Mutations at the interface between a nanobody and SpoVG

The target is the SpoVG protein from Brucesealvirus: MNITSVRVGIIPNPKNSIVGMATIEIDKCLVLSSMKIVEGKNGLFVSMPSMKGKDKEGKDGYRDVFYFMDKSKIDKLNEVIIAEYIKKSGESMEPVSDGDIPF

The starting binder is a nanobody: EVQLVESGGGVVQPGRSLRLSCAASGFIFRVYYMHWVRQAPGKGLEWIGNISLRGKTNYNPSLKSLVTISRDDSTNTLYLQMNSLRAEDTAIYYCARLNSGSGSYSSQDYWGKGTLVTVSS

The two are predicted to dock like this:
């Protein structure tokens, strides 16, 4: 699995821990969008888009629309997206509207 | 593979200064918060502080006046400067890349093997 493109939108004055949005292209054939860049206690991480429904335990809640089953891929995903976030936040600021980042 | 290698430990006299280094490889160093943690003999782990991907530092309040954390992203190196060392600063010093996520987004913690600092007269 190769991430072949990354786009990041910066949230300039975040009201919560979500500081950006991300879209990636995988193997030049799959686009994953609506990922969120989140400021956690020990650094930044990327969360998947979610929707209302049953969670993994069968309880009412939120369920990720997609997820990576191999935890080693989480580090790679975070690195690629956060590297682009750093680059973009050092450039001019363009606000991201609520919702997806256009590809 | 992720590797963290500390160096600069040794025996020092009280009142002296010491600078520890941590060489990082196997990951994109500049996008991670990096941490220093120590363990004195017979004691638990004590968090010293961290440095963000943008260079902002946060310190354990009890150690804030004694330590300075810095990073050099061009050489993938994390530093800990310690001043006015005391016998109670005798410990194994670890550098760490700690999980930044939560729940299903958690990733693995990575620790160096540590470097021993002994402060004795």
């Amino acid at each position: 699995m190769n991430i072949t493109s990354v786009r990041v939108g910066i949230i300039p004055n975040p009201k919560n821990s979500i500081v950006g949005m991300a879209t990636i292209e995988i193997d030049k054939c799959l686009v994953l969008s609506s990922m969120k860049i989140v400021e956690g206690k020990n650094g930044l991480f990327v969360s998947m888009p979610s929707m209302k429904g049953k969670d993994k335990e069968g309880k009412d809640g939120y369920r990720d629309v997609f997820y990576f089953m191999d935890k080693s891929k989480i580090d790679k995903l975070n690195e690629v997206i956060i590297a682009e976030y750093i680059k973009k936040s050092g450039e001019s600021m363009e606000p991201v509207s609520d919702g997806d980042i256009p590809f | 593979e992720v590797q963290l290698v500390e160096s600069g430990g040794g025996v020092v006299q009280p009142g002296r200064s010491l600078r520890l280094s941590c060489a990082a490889s196997g990951f994109i160093f500049r996008v991670y918060y990096m941490h220093w943690v120590r363990q004195a003999p017979g004691k638990g782990l004590e968090w010293i502080g961290n440095i963000s991907l943008r260079g902002k530092t946060n310190y354990n309040p009890s150690l804030k006046s004694l330590v300075t954390i810095s990073r050099d992203d061009s050489t993938n190196t994390l530093y800990l400067q310690m001043n006015s060392l005391r016998a109670e600063d005798t410990a194994i010093y670890y550098c760490a890349r700690l999980n930044s996520g939560s729940g299903s987004y958690s990733s693995q913690d990575y620790w160096g093997k540590g470097t021993l600092v002994t402060v004795s007269s």

Residues are numbered sequentially along each chain, not by an antibody scheme. Structures and binding effects alike come from computed models of the complex, not from measurement.

The site on the target includes a turn at Lys41 and Asn42, flanked by strands that carry Glu39, Gly43, Leu44 and Phe45. A helical stretch from Lys71 to Ser89 presents the acidic Asp75 and Glu79 and a nonpolar patch around Ile82 and Ile86. Asp64 and Tyr67 extend the site. The nanobody approaches with its binding loops, CDR1, CDR2 and CDR3. Each mutant is compared with the template, the best design so far, which is initially the starting binder.

The first mutant carries Asn58Lys, at a CDR2 position with no stable contact with the target. The predicted effect is neutral, and the template stays. Lysine finds no lasting partner either, which probably explains why the added charge matters so little.

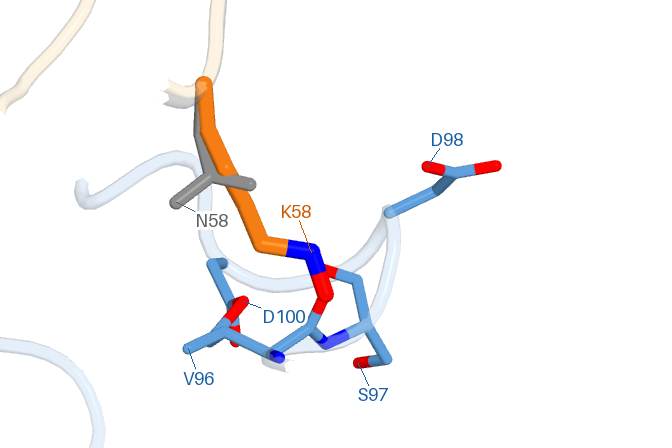
Asn58Lys with target Val96, Ser97, Asp98 and Asp100, the old binder laid onto the new pose (old side chain gray, new orange, target blue). Each close-up shows one of several predicted models, with close polar atoms joined by dashes; only those that persist from model to model count as bonds in the text.

Arg30Lys, Gly101Ser and Tyr105Gly come together. Binder Arg30 grazes target Ala83 and Ile86, and Gly101 grazes Phe45. Tyr105, in CDR3, rests against target Phe45, Ser47 and Met48, and hydrogen-bonds to Asp64 and the Met48 backbone. The mutant underperforms in silico. It has no reliably modelled pose; losing the tyrosine is a plausible cause, but is not isolated.

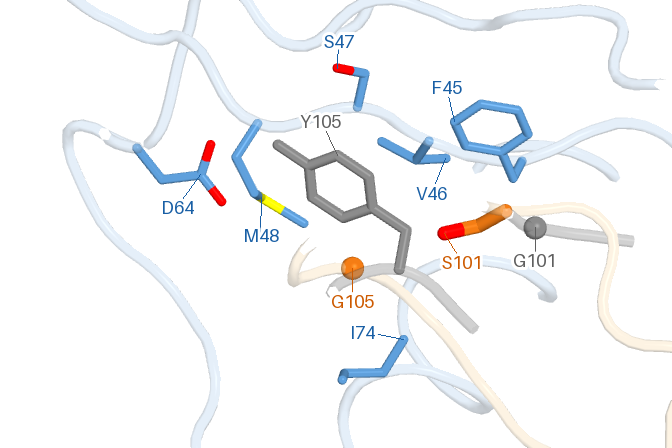
Tyr105Gly and Gly101Ser, with target Phe45, Ser47, Met48 and Asp64.

The next mutant combines Tyr33Gln, Asn99Arg and Tyr105Met. Besides Tyr105, it replaces binder Tyr33, which lies against target Asn42 and Gly43, and Asn99, whose backbone hydrogen-bonds to Asn42. The combination is computed to be strongly unfavorable. No dependable pose emerges, perhaps because contacts at the target's turn and around Met48 are disturbed at once.

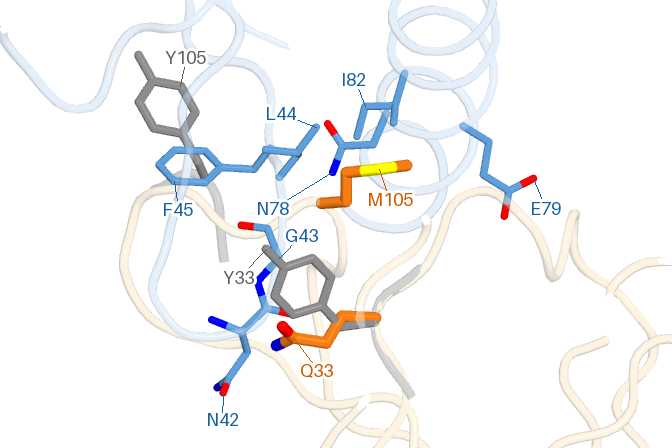
Tyr105Met and Tyr33Gln laid onto the template's pose, with target residues including Asn42, Gly43 and Phe45.

Tyr105Trp alone exchanges the ring that contacts target Phe45, Ser47, Met48 and Asp64. It is predicted to diminish binding, and the binder's placement becomes uncertain. Tryptophan is larger and lacks the hydroxyl, so aromatic character alone appears insufficient here.

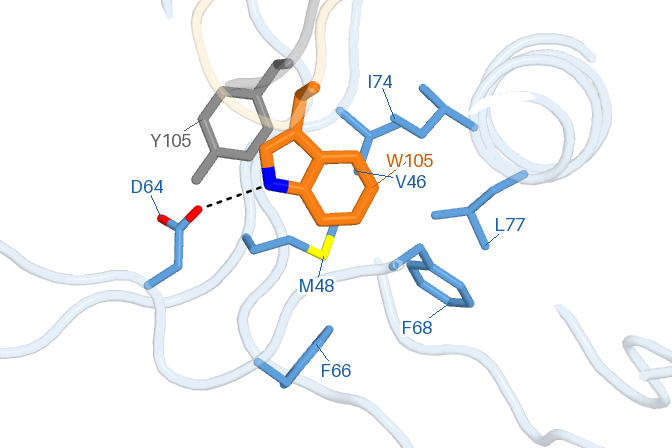
Tyr105Trp, with target residues including Met48, Asp64, Phe68 and Ile74.

Arg54Val, Ser100Tyr and Tyr110Asn span CDR2 and CDR3. Binder Arg54 brushes target Tyr85 and Ser89, and Tyr110 brushes Asp75, while Ser100 sits against Gly43 and hydrogen-bonds to the Leu44 backbone. This mutant is a far poorer predicted binder. Its contacts cannot be assigned, though a bulky ring may fit badly where serine lies so close to the target's main chain.

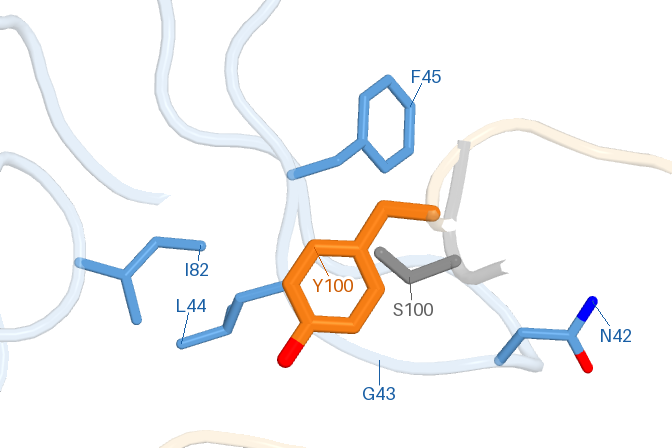
Ser100Tyr, with target Asn42 to Phe45 and Ile82.

Arg30Leu and Val31Tyr in CDR1 accompany Ser100Val. Binder Arg30 is peripheral, Val31 nestles among target Glu79, Ile82, Ala83 and Ile86, and Ser100 bonds to the Leu44 backbone. The predicted effect is strongly negative, with no trustworthy pose. Tyrosine may crowd the helix, and valine cannot make a side-chain hydrogen bond, but these effects cannot be separated.

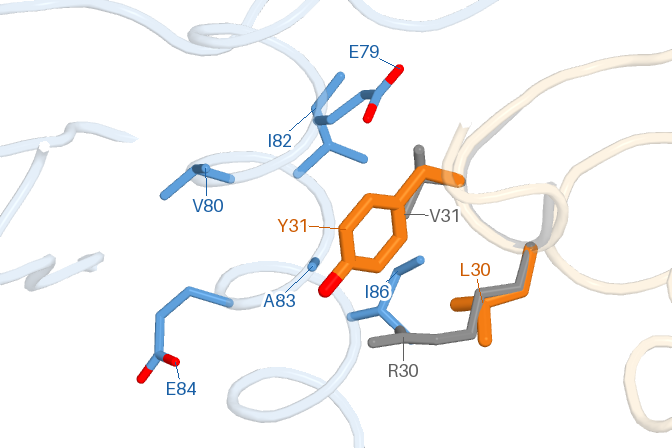
Val31Tyr and Arg30Leu laid onto the template's pose, with target Glu79, Ile82, Ala83 and Ile86.

Arg54Phe, Ser100Pro and Ser106Tyr follow. Binder Arg54 only skims target Tyr85 and Ser89, Ser100 engages Gly43 and Leu44, and Ser106 just reaches Lys71. The mutant outperforms the template in silico and replaces it.

Binder Phe54 now lies against target Tyr85, Ile86 and Ser89. Pro100 contacts target Gly43, Leu44 and Phe45, with main-chain hydrogen bonds to Lys41 and Asn42, while Tyr106 merely grazes Ile74. Binder Ile28 loses its backbone bond to target Glu79, and Tyr105 leaves Phe45 and Ser47. Phenylalanine plausibly suits the nonpolar end of the helix, and proline, whose ring restricts the backbone, may hold CDR3 in a shape that matches the turn.

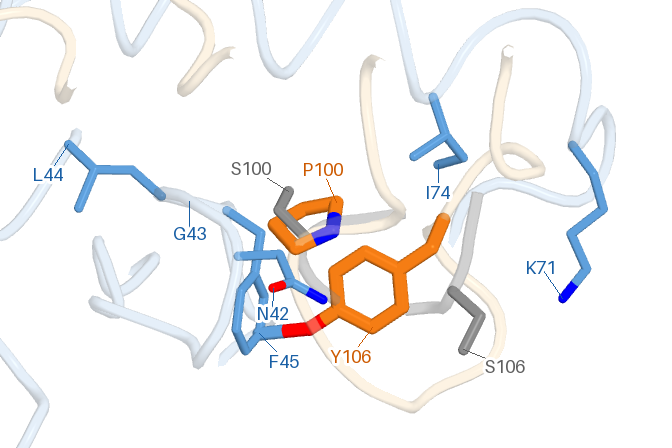
Ser100Pro and Ser106Tyr, with target Asn42 to Phe45, Lys71 and Ile74.

On this template, Arg30Lys, Tyr105Gly and Ser107Asp alter residues with only faint contacts: Arg30 with target Ala83 and Ile86, Tyr105 with Phe68, and Ser107 with Asp75. The set is computed to be unfavorable. Binder Asp107 forms a salt bridge with target Lys71 and Tyr106 meets Asn78, but Arg97 loses its salt bridge to Asp75 and Pro100 parts from Leu44. The gains apparently do not repay the losses.

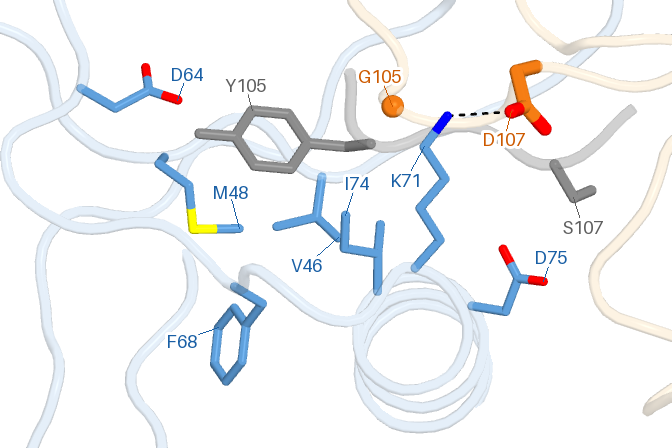
Tyr105Gly and Ser107Asp, with target residues including Phe68, Lys71, Ile74 and Asp75.

Phe27Lys, Pro100Thr and Tyr105Leu are made together. Binder Phe27 and Tyr105 lightly touch target Glu79 and Phe68, respectively, whereas Pro100 is bonded to the turn. The mutations are predicted to diminish binding greatly. No convincing pose is found; removal of the proline is the likeliest cause, since it has the most extensive contacts.

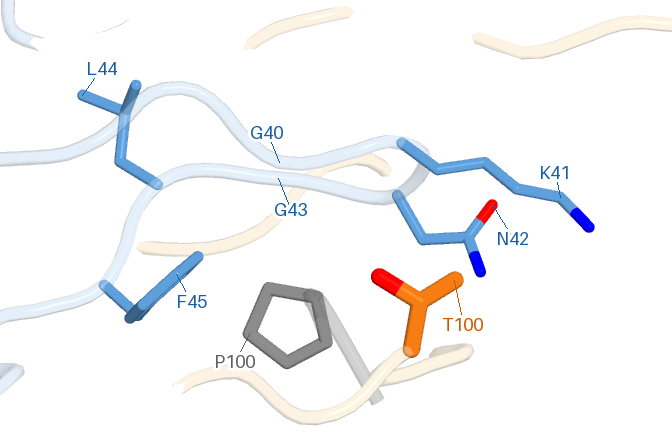
Pro100Thr laid onto the template's pose, with target Gly40 to Phe45.

Another mutant joins Val31Thr, Tyr105Arg and the reversion Tyr106Ser. Binder Val31 contacts target Glu79, Ile82, Ala83 and Ile86, while the two tyrosines only brush Phe68 and Ile74. The predicted effect is positive, and all three mutations enter the template.

Binder Arg105 forms a salt bridge with target Asp64 and lies along Tyr67 and Ile74. Ser106 hydrogen-bonds to target Asp75, Thr31 keeps valine's contacts except Ile86, and Ile28 regains its backbone bond to Glu79. Trading two loosely engaged rings for polar partners of the target's carboxylates probably helps, although no mutation can be credited alone.

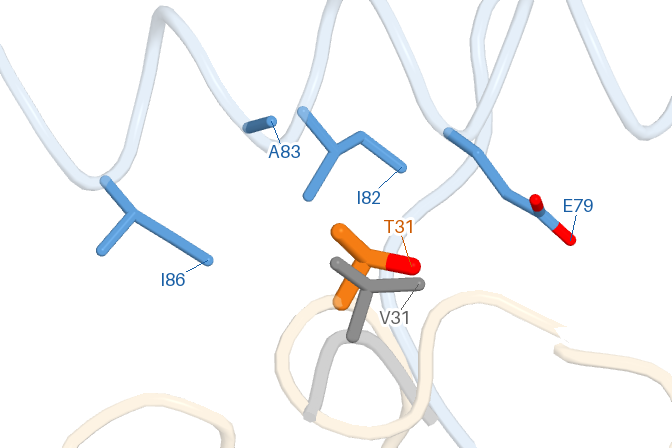
Val31Thr, with target Glu79, Ile82, Ala83 and Ile86.

Thr31Val, Pro100Ser and Arg105Tyr restore starting residues where the template meets the target's helix, turn and Asp64, respectively. The mutant underperforms by a wide margin in silico. The original contacts return, including those of binder Tyr105 with target Met48, but the salt bridge to Asp64 and proline's main-chain bonds disappear. So do the hydrogen bonds of binder Ile28 and Ser106 and the contact of Ser104 with target Phe45. This suggests that the replaced residues also help position their neighbors.

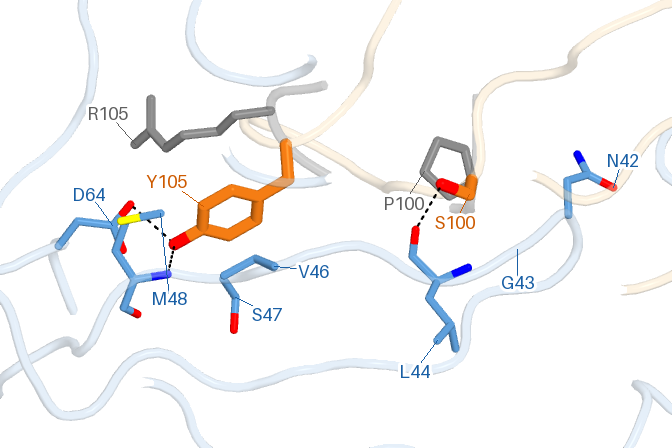
Pro100Ser and Arg105Tyr, with target residues including Asn42, Leu44, Met48 and Asp64.

Arg30Gln, Ser104Asn and Arg105Phe change the binder's peripheral CDR1 arginine, the serine against target Phe45 and the arginine paired with target Asp64. The result is a poorer predicted binder. Phe105 has no steady partner, and Gln30 and Asn104 only graze target Ile86 and Asn42. Binder Ser102 gains a backbone bond to Asn42, but Asn99 and Pro100 lose bonds to the turn. Losing the charge pair and loosening the hold on the turn probably both contribute.

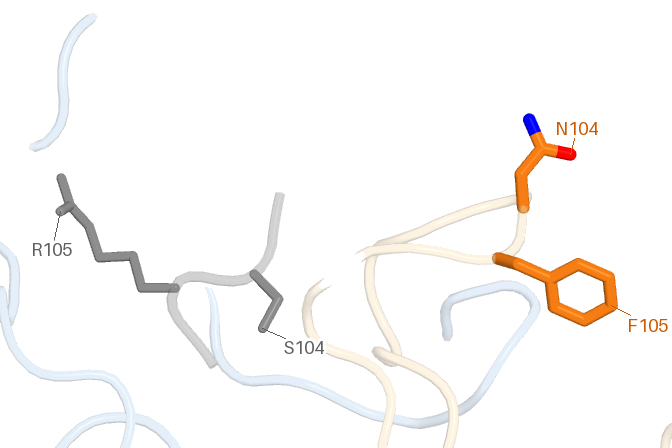
Arg105Phe and Ser104Asn, the old binder laid onto the new pose, with no target residue near enough to draw.

Asn58Lys recurs on the current template, where the asparagine still lacks a stable target contact. It is computed to be neutral and is not kept. Lysine again engages nothing consistently, as expected for a position outside the interface.

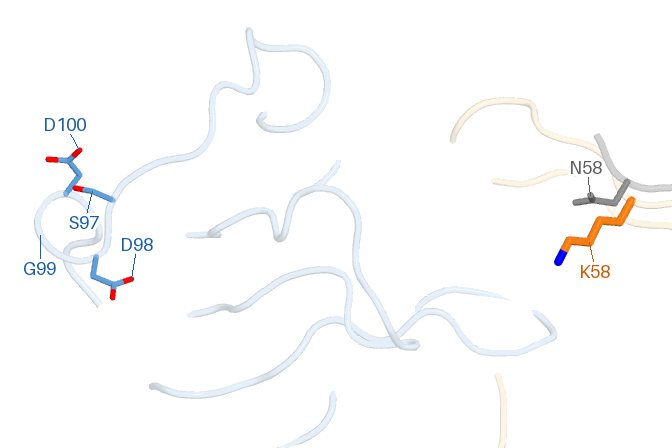
Asn58Lys, with target Ser97 to Asp100.

Arg30Tyr, Tyr33Trp and His35Arg all fall in CDR1. Binder Arg30 skims the helix; Tyr33 by now hydrogen-bonds to target Glu39 while covering Asn42 and Gly43, and His35 bonds to the Asn42 backbone. The predicted effect is negative.

Binder Tyr30 settles on target Ala83 and Ile86. Trp33 covers the turn without bonding to Glu39, and Arg35 scarcely reaches Asn42. The pose shifts: despite some new CDR3 contacts, binder Phe54 leaves target Tyr85 and Ser89, Pro100 loses its bond to Lys41, and Arg97 nears the like-charged Lys71. The larger side chains seem to gain packing at the expense of polar fit.

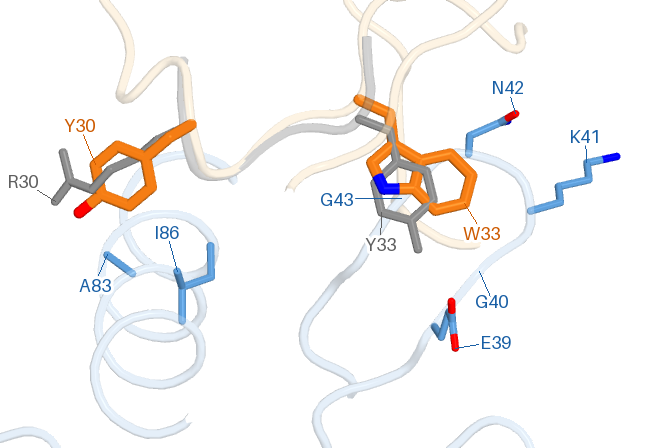
Tyr33Trp and Arg30Tyr, with target Glu39 to Gly43, Ala83 and Ile86.

Leu53Val shortens a CDR2 side chain that touches target Leu44 and Ile86. It is predicted to boost binding, and the mutant becomes the template. Valine keeps both partners, while binder Ile28 loses its backbone bond to target Glu79. The contacts do not explain the gain, though the smaller side chain may fit more comfortably.

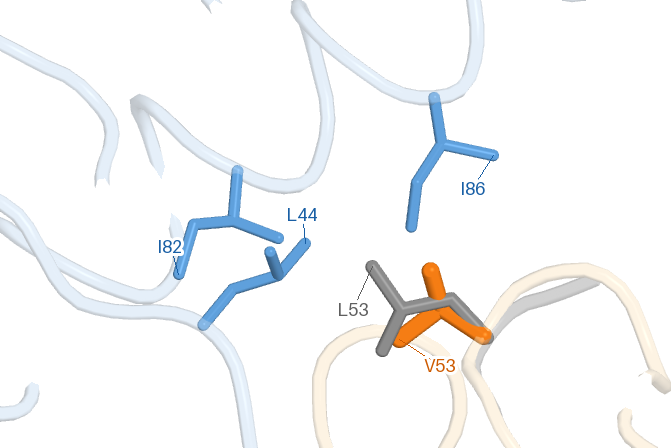
Leu53Val, with target Leu44, Ile82 and Ile86.

Pro100Met replaces the residue that now makes main-chain bonds with target Lys41, Asn42 and Gly43 and also contacts Leu44 and Phe45. This single mutation is computed to be highly unfavorable. Methionine touches target Asn42 through Phe45 but makes none of those bonds; binder Val53 also loses target Leu44, and Ser104 loses Phe45. Proline's value therefore seems to lie in backbone shape more than in nonpolar surface.

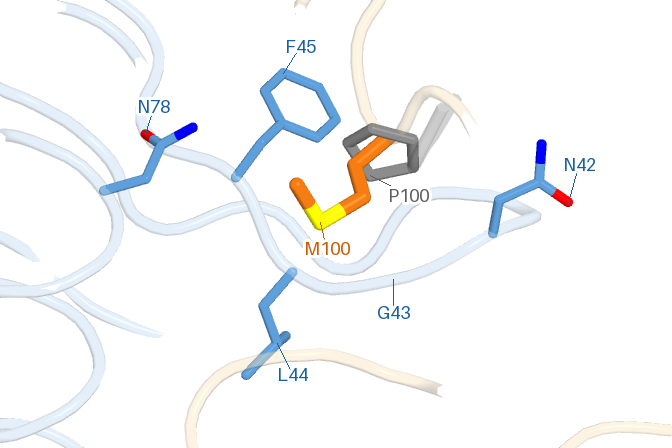
Pro100Met, with target Asn42 to Phe45 and Asn78.

Tyr33Asn, Asn99Glu and Ser102Ile surround the target's turn. Binder Tyr33 bonds to target Glu39 and covers Asn42 through Leu44, Asn99 bonds through its backbone to Asn42, and Ser102 brushes Phe45. The mutant underperforms in silico. Glu99 and Ile102 preserve the earlier contacts, but Asn33 reaches neither Glu39 nor Leu44, and binder Val53 and Pro100 also lose Leu44. The missing tyrosine is the likely, though unisolated, cause.

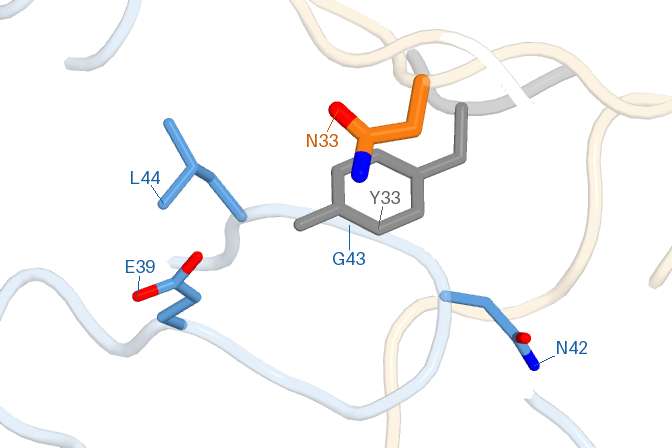
Tyr33Asn, with target Glu39, Asn42, Gly43 and Leu44.

The best design overall carries Val31Thr, Leu53Val, Arg54Phe, Ser100Pro and Tyr105Arg, and is a far better predicted binder than the start, with a confidently modelled interface. Its sequence is: EVQLVESGGGVVQPGRSLRLSCAASGFIFRTYYMHWVRQAPGKGLEWIGNISVFGKTNYNPSLKSLVTISRDDSTNTLYLQMNSLRAEDTAIYYCARLNPGSGSRSSQDYWGKGTLVTVSS

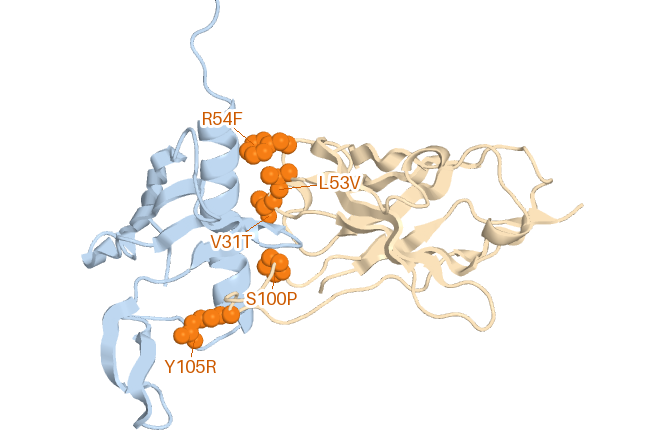
The final complex, with the target pale blue, the binder pale orange and side chains that differ from the start as orange spheres.

The predictions favor a binder that grips the target's Asn42 turn with hydrogen bonds, many involving the main chain. Proline at binder position 100 is the clearest preference, supported by Tyr33, His35, Leu98 and the backbone of Asn99. Against the helix and target Leu44, they favor compact side chains at binder positions 31 and 53, such as threonine and valine, with phenylalanine at 54 covering target Tyr85 and Ile86.

They also favor cationic or hydrogen-bonding partners for the target's acidic residues: binder Arg105 for Asp64, Arg97 and Ser106 for Asp75, Tyr32 for Glu79, and Tyr33 for Glu39. The preferences for Thr31, Phe54 and Arg105 rest on combined mutations and are less certain. The models argue against replacing binder Pro100 or Tyr33, adding bulk where CDR1 already fits closely, or gaining a peripheral contact at the cost of an established salt bridge.